Designing a minibinder against a DUF2200 protein

The target is a DUF2200 domain-containing protein from Lactobacillaceae, and the sequence used may be just one domain of it.

Target sequence: MPKKDITQMYFNDIYPLYVKKVERKGHTQAEVDQIITWLTGYNQDSLRAILQNEITFEDFFNQAPKFNDQAKLITGTICGVKVENITDPLVQKIRYLDKLIDELAHNKQMAKILRH

The site combines helices and loops. One helical face presents Leu17 and Tyr18 beside a positively charged run of Lys20, Lys21, Arg24 and Lys25. Ile6, Met9, Ile14 and Ile94 form a hydrophobic patch. The site also takes in Lys3 and Lys4 near the N-terminus, the loop from Thr77 to Gly80, and a helical stretch bearing Arg95, Asp98, Asp102 and His106.

The binder has 68 residues and approaches the site with strands and loops.

Starting design: EEYLSFGFSLLKTPDGSEVYAEPDYNDDDPDVYELYVEDDGEVREITIDRKNIEVEYTKNQPIIVIKE

Folding the sequences together gives this model.
């Protein structure tokens, strides 16, 4: 049963939906992984290991090796809110990821998605 | 205007079922949204007219409600 609180949803259940979304727009799973690894500090090996397990978004982000400080440059609307206005830090991190995946699905260049 | 933002959400169907969905818009038809739904390990795709949904905002996530 999925939980109503997004922090308690399983990252491993949502990840394939992200992949499906970007692939429908002509992008790749590798690009999804590039966004995730940039944002969280996981690498490909640790991300693959994480995806073999049930892991909540809360645990996924709390276990992130190095959450990217440049995430504060991410702005814009996702899920009806501006991500920069989200006050719960964990919810904000989740919606940062949502925002970047959505940008890829809208064909934003990777160089612009990955803030610097 | 209220648009489905492009992050995962709780989807409520008219029969009261609740599932998680990743919404997306259709570049070729701006009047519909596509919803990618995880159902027992399987990804399903649902196409729905934007006028047939409502968005309810909660503390931590939106709820997408399909109208009858």

All structures and outcomes here are computed, with binding judged from models of the complex and never measured. Each trial edits the reference, meaning the best design so far, and is compared with it. Edited positions always belong to the binder.

In the first trial, aspartate 24 to glutamate has no appreciable predicted effect on binding. Asp24, on the binder's second strand, forms a salt bridge with target Lys25 and sits near the like-charged Asp102. The longer glutamate keeps that bridge and adds one to Lys21, but remains close to Asp102. Either acid seems to suit these lysines, and the reference stays.

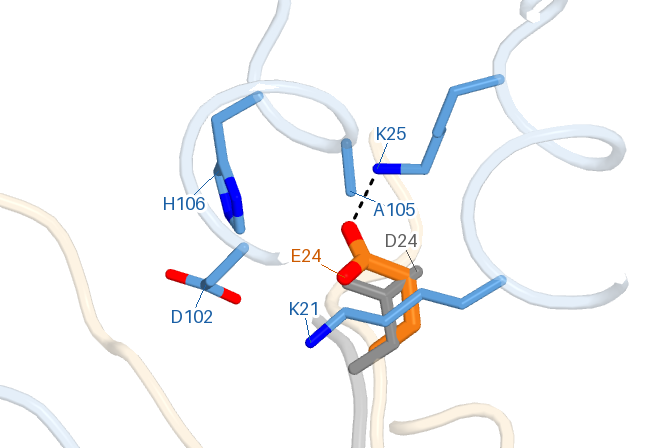
Aspartate 24 to glutamate near target Lys21, Lys25 and Asp102, with the old side chain gray, the new one orange and target residues blue. In every panel, a dashed line is a polar contact in that particular model; the description keeps to bonds found in a majority of the models.

For valine 43 to phenylalanine, the model indicates impaired binding. Val43, on the fourth strand, rests against target Pro16, Leu17 and Lys20. The variant cannot be placed on the target with confidence, so its contacts are unknown. An aromatic ring may be too bulky here.

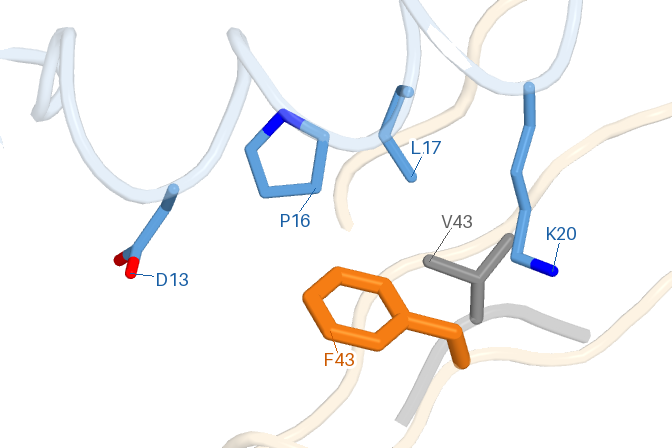
Valine 43 to phenylalanine, with target Pro16, Leu17 and Lys20.

Next, glycine 7 to proline is examined, and predicted binding is diminished. Gly7 lies in a loop, only grazing target Ile78, Cys79, Arg95 and Asp98. With proline, no reliable complex emerges. Any side chain could crowd this spot or restrict a backbone shape that glycine allows.

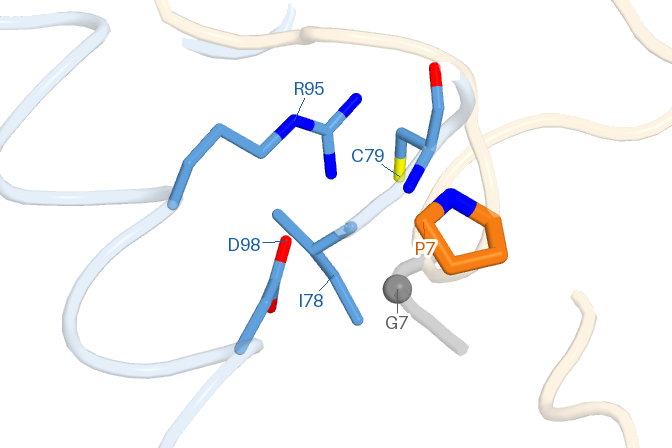
Glycine 7 to proline, with target Ile78, Cys79, Arg95 and Asp98.

The computed call for glutamate 18 to lysine is a loss. Glu18, on the second strand, forms a salt bridge with target Lys4. The variant's placement is uncertain, but reversing the charge presumably turns attraction into repulsion beside the target's lysine-rich N-terminus.

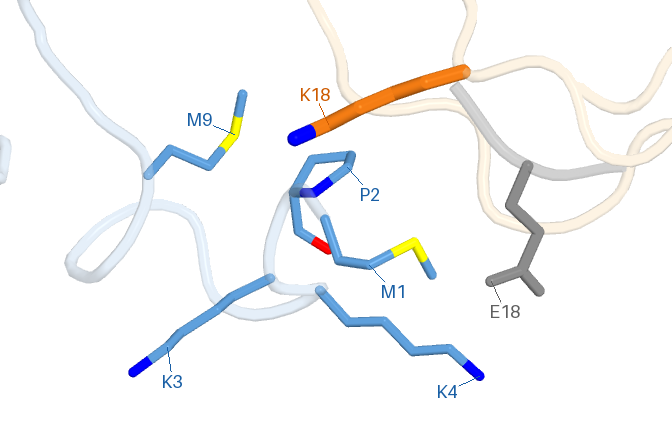
Glutamate 18 to lysine, with target Lys3, Lys4 and Met9.

Glycine 7 to valine is expected to make the binder inferior to the reference. Glycine's slight contact with the target gives way to an unresolved binding mode. Valine lacks proline's ring, so the difficulty probably extends to side chains more generally.

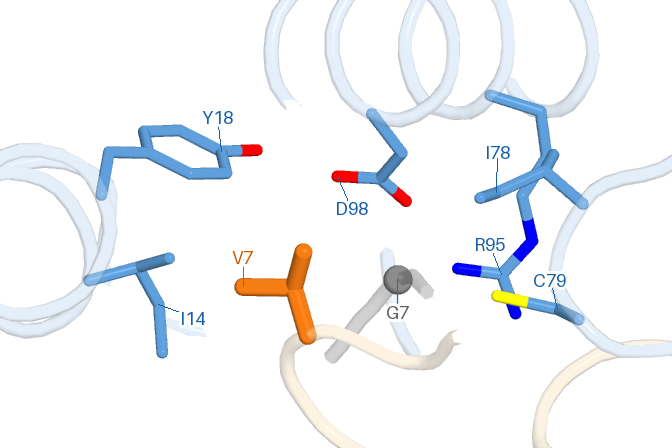
Glycine 7 to valine, with target Ile78, Cys79, Arg95 and Asp98.

When introduced into this binder, asparagine 60 to serine leaves predicted binding about the same. Asn60, in a loop, leans on target Val91, whereas the smaller serine only brushes Ile6. The Val91 contact appears dispensable, and the reference is unchanged.

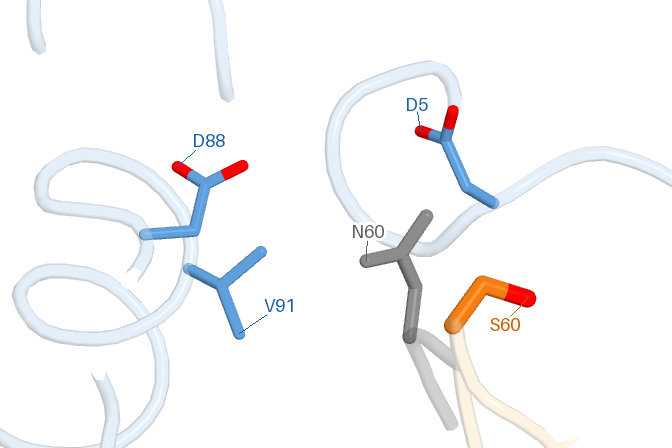
Asparagine 60 to serine, with target Asp5, Asp88 and Val91.

Modelling glutamine 61 to arginine gives weaker binding. This loop glutamine hydrogen-bonds to the backbone of target Lys4 and lies against Ile6. The arginine variant has no trustworthy placement. A longer, positive side chain may lose that bond and sit poorly near the lysine.

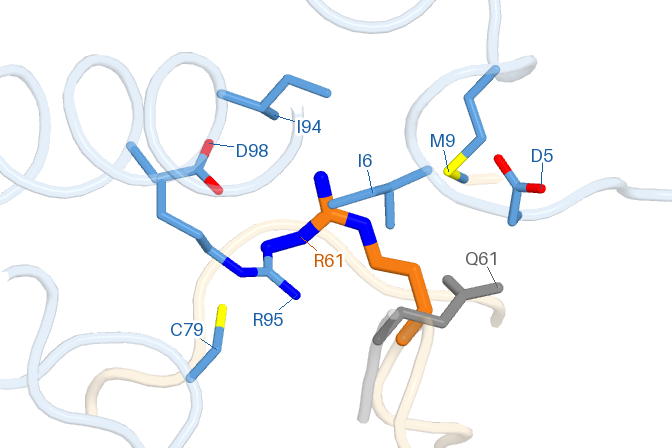
Glutamine 61 to arginine, with target Asp5, Ile6 and Met9.

The next trial tests phenylalanine 6 to tyrosine, which lowers predicted binding. Phe6, in a loop, makes a backbone hydrogen bond to target Lys21, and the variant's position on the target is uncertain. Tyrosine offers the same backbone, so the contacts do not explain the result.

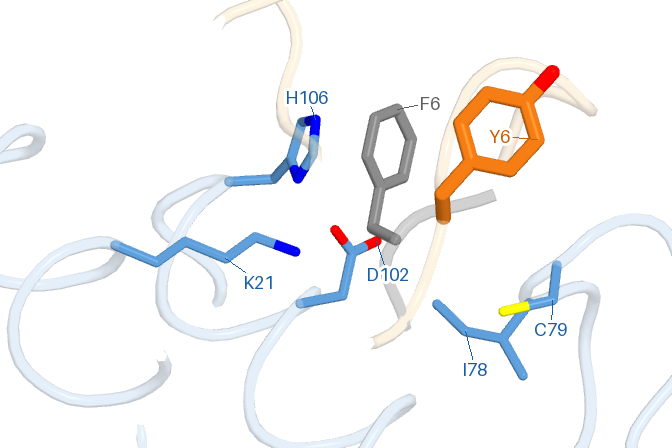
Phenylalanine 6 to tyrosine, with target Lys21, Ile78, Cys79 and His106.

For alanine 21 to tyrosine, the prediction is a large loss. Ala21, on the second strand, makes only glancing contact with target Leu17, and the variant yields no dependable complex. A large side chain might disturb the binder's own packing, shifting a strand that carries much of the interface.

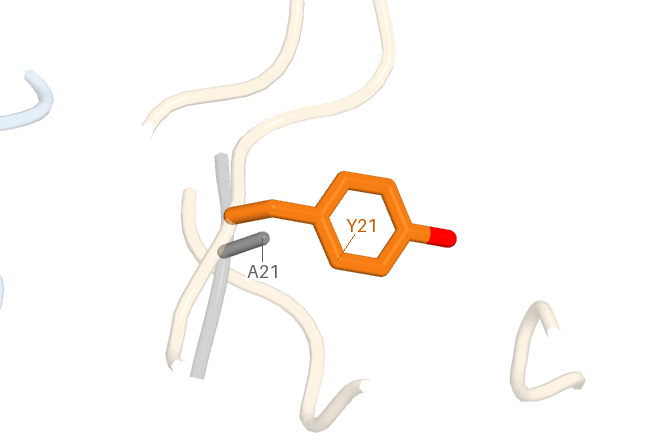
Alanine 21 to tyrosine, with no target residue close enough to be drawn.

Tyrosine 20 to methionine should leave the binder on par with the reference, according to the model. Tyr20, also on the second strand, hydrogen-bonds to the backbone of target Lys3 and Lys4 and lies against Lys4 and Met9. Methionine gives up those bonds and nestles against Met9 and Ile14. Elsewhere, binder Asp24 gains a hydrogen bond to target His106, and binder Glu34 a salt bridge to Arg24. The hydrogen bonds of Tyr20 seem expendable, though the reference keeps it.

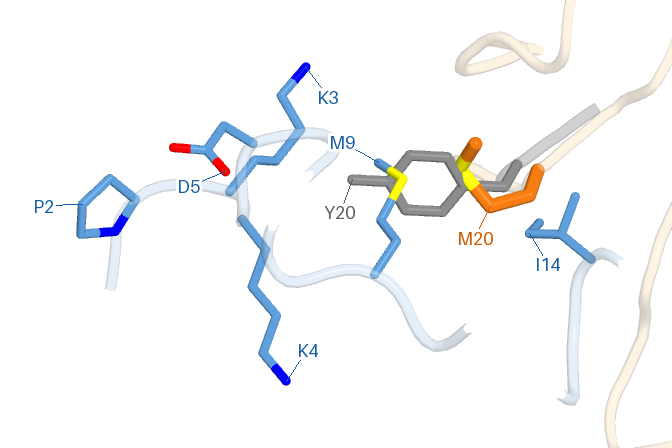
Tyrosine 20 to methionine, with target Lys3, Lys4, Met9 and Ile14.

Introducing glycine 7 to alanine impairs predicted binding. Once more, the light contact with target Ile78, Cys79, Arg95 and Asp98 is replaced by an uncertain complex. Even a methyl group appears to be too much, whether for the space or for the loop's conformation.

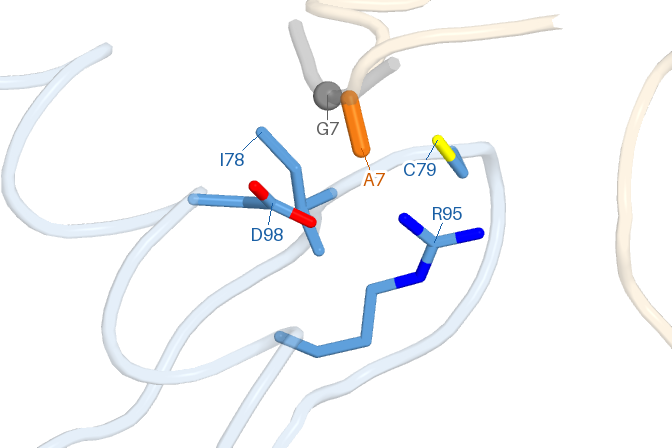
Glycine 7 to alanine, with target Ile78, Cys79, Arg95 and Asp98.

The model's result for glycine 7 to arginine is poorer binding. Arginine could in principle pair with target Asp98, but it would also approach Arg95, and no convincing arrangement is found. Four dissimilar replacements with one outcome suggest a need for glycine itself.

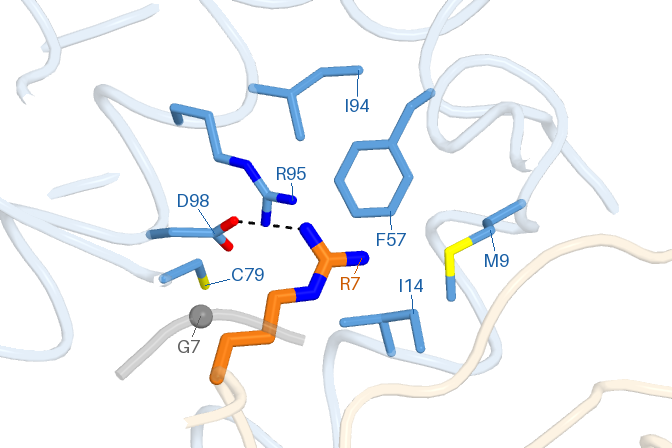
Glycine 7 to arginine, with target Cys79, Ile94, Arg95 and Asp98.

Here phenylalanine 6 to methionine is examined, and predicted binding falls sharply. The variant is not placed reliably, so the fate of the backbone bond to target Lys21 is unknown. Since tyrosine also costs binding, though less, the phenyl ring may help shape the loop in a way the contacts do not reveal.

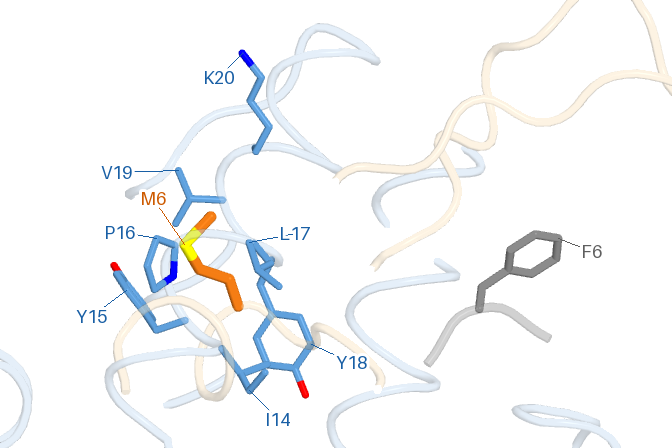
Phenylalanine 6 to methionine, with target Leu17, Tyr18 and Lys20.

The computed verdict on glutamate 45 to proline is a loss. Glu45, on the fourth strand, makes a salt bridge with target Arg24, while the variant's binding mode is unresolved. Proline removes both the charge and a backbone hydrogen-bond donor useful in strands, and either could be responsible.

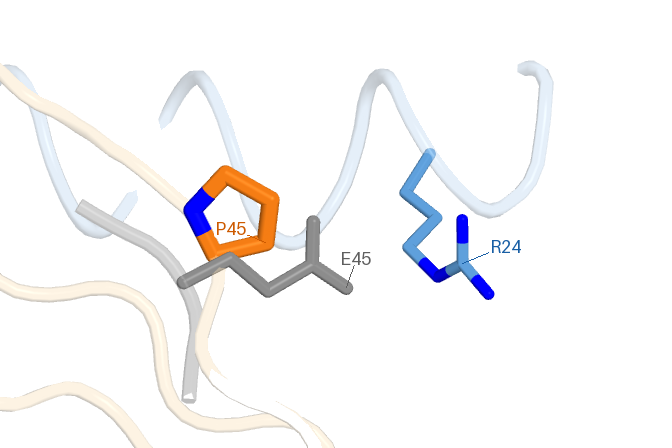
Glutamate 45 to proline, with target Arg24.

With tyrosine 20 to alanine, the binder is predicted to be roughly the reference's equal. The hydrogen bonds to target Lys3 and Lys4 vanish, and alanine scarcely reaches Met9, Ile14 and Leu17. Binder Tyr36 picks up contact with Leu17. As with methionine, a well-connected side chain proves replaceable in the model. The reference stays.

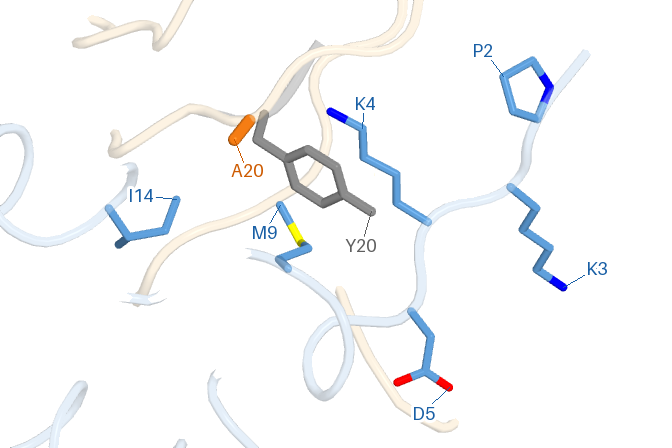
Tyrosine 20 to alanine, with target Lys3, Lys4, Met9 and Ile14.

In this binder, alanine 21 to glutamate greatly impairs predicted binding. Alanine hardly meets target Leu17, and glutamate leaves the complex in doubt. Glutamate and tyrosine differ in chemistry but are both larger than alanine, so lack of room is a plausible shared cause.

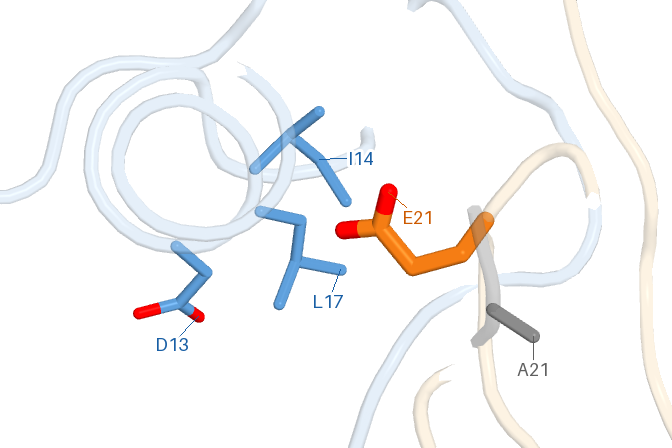
Alanine 21 to glutamate, with target Asp13, Ile14 and Leu17.

For phenylalanine 8 to lysine, the model returns weaker binding. Phe8 reaches from its loop into a largely hydrophobic pocket of target Ile6, Met9, Ile14, Tyr18, Phe57, Ile94 and Asp98, while its backbone hydrogen-bonds to Arg95. The lysine variant has no secure placement, probably because burying a charge among those nonpolar residues is costly.

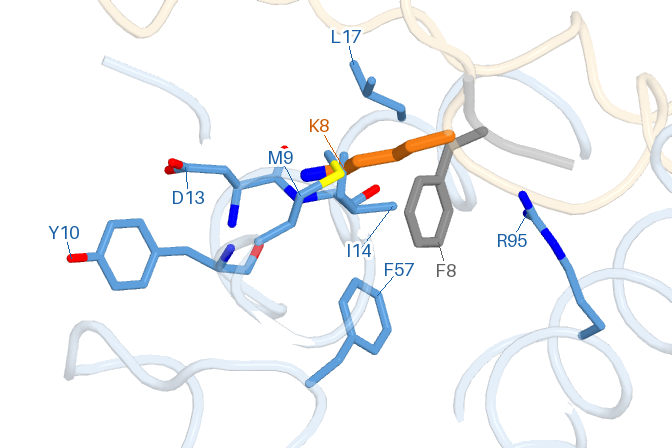
Phenylalanine 8 to lysine, with target Met9, Ile14, Phe57 and Arg95.

Now proline 23 to glycine is examined, and predicted binding is greatly enhanced. Pro23, on the second strand, makes a backbone hydrogen bond to target Lys21, which glycine only skims. Its neighbour Asp24, however, gains contact with target Lys25 and His106, including a hydrogen bond to the histidine. Binder Phe8 loses contact with Asp98, and binder Tyr36 with Arg24. A freer backbone may let the strand settle better, although a similar His106 bond brought no gain in the Met20 variant, so the contacts explain this only partly. The design with Gly23 becomes the reference.

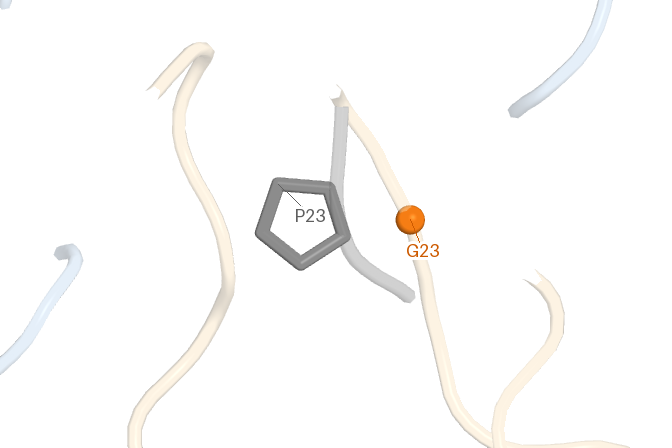
Proline 23 to glycine, with no target residue close enough to be drawn.

The computed call for phenylalanine 8 to isoleucine, made on this new reference, is a gain. Isoleucine keeps contact with target Ile6 and Ile14 but gives up Met9, Phe57 and Ile94. Its backbone now hydrogen-bonds to Asp98 as well as Arg95. Binder Glu18 and Tyr20 also gain hydrogen bonds to the target backbone, at Lys3 and Ile6 respectively. A smaller side chain that is still nonpolar may let the loop seat more closely. This edit is kept.

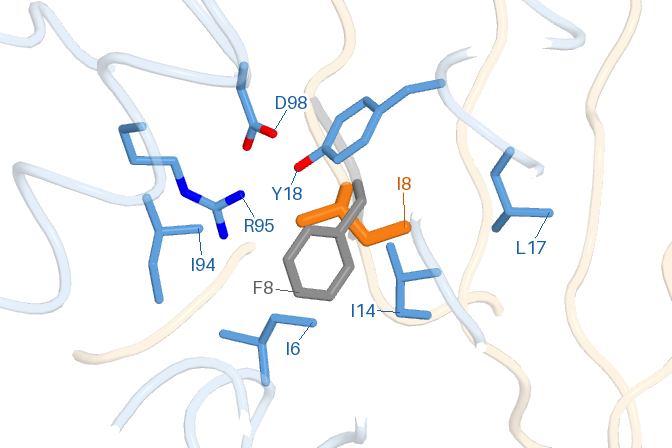
Phenylalanine 8 to isoleucine, with target Ile6, Ile14, Arg95 and Asp98.

The best design overall carries proline 23 to glycine and phenylalanine 8 to isoleucine. It is predicted to bind far better than the starting design, with a confidently modelled interface in which Gly23 does make the backbone hydrogen bond to target Lys21.

Final design: EEYLSFGISLLKTPDGSEVYAEGDYNDDDPDVYELYVEDDGEVREITIDRKNIEVEYTKNQPIIVIKE

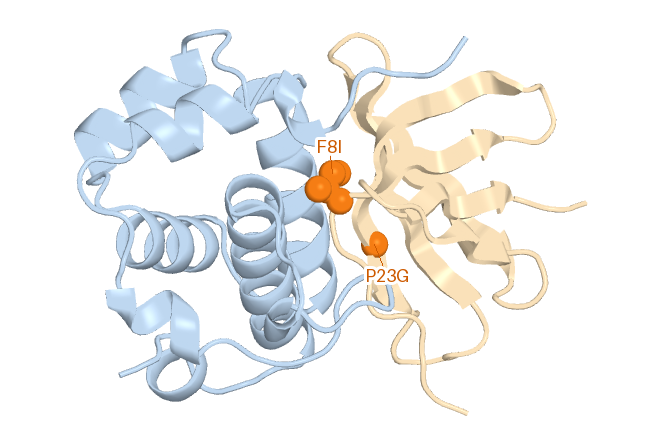
The whole final complex, with the target pale blue, the binder pale orange and side chains that differ from the start as orange spheres.

For this target, the predictions favor an interface carried by the binder's loop around positions 6 to 8 and by its second strand. Position 8 needs a nonpolar side chain against target Ile6 and Ile14, with isoleucine preferred to phenylalanine and lysine to be avoided. The models favor phenylalanine at 6, glycine at 7, a small alanine at 21 and glycine over proline at 23.

They also favor acids facing the target's basic residues: binder Glu18 near Lys3 and Lys4, either acid at 24 beside Lys25, and Glu45 opposite Arg24. Binder Glu22, Asp27 and Glu34 add salt bridges in the final model, though none is tested by an edit. Positions 20 and 60 tolerate the replacements tried. The changes to avoid are a positive charge at 18 or 61, added bulk at 7, 21 or 43, and proline at 45.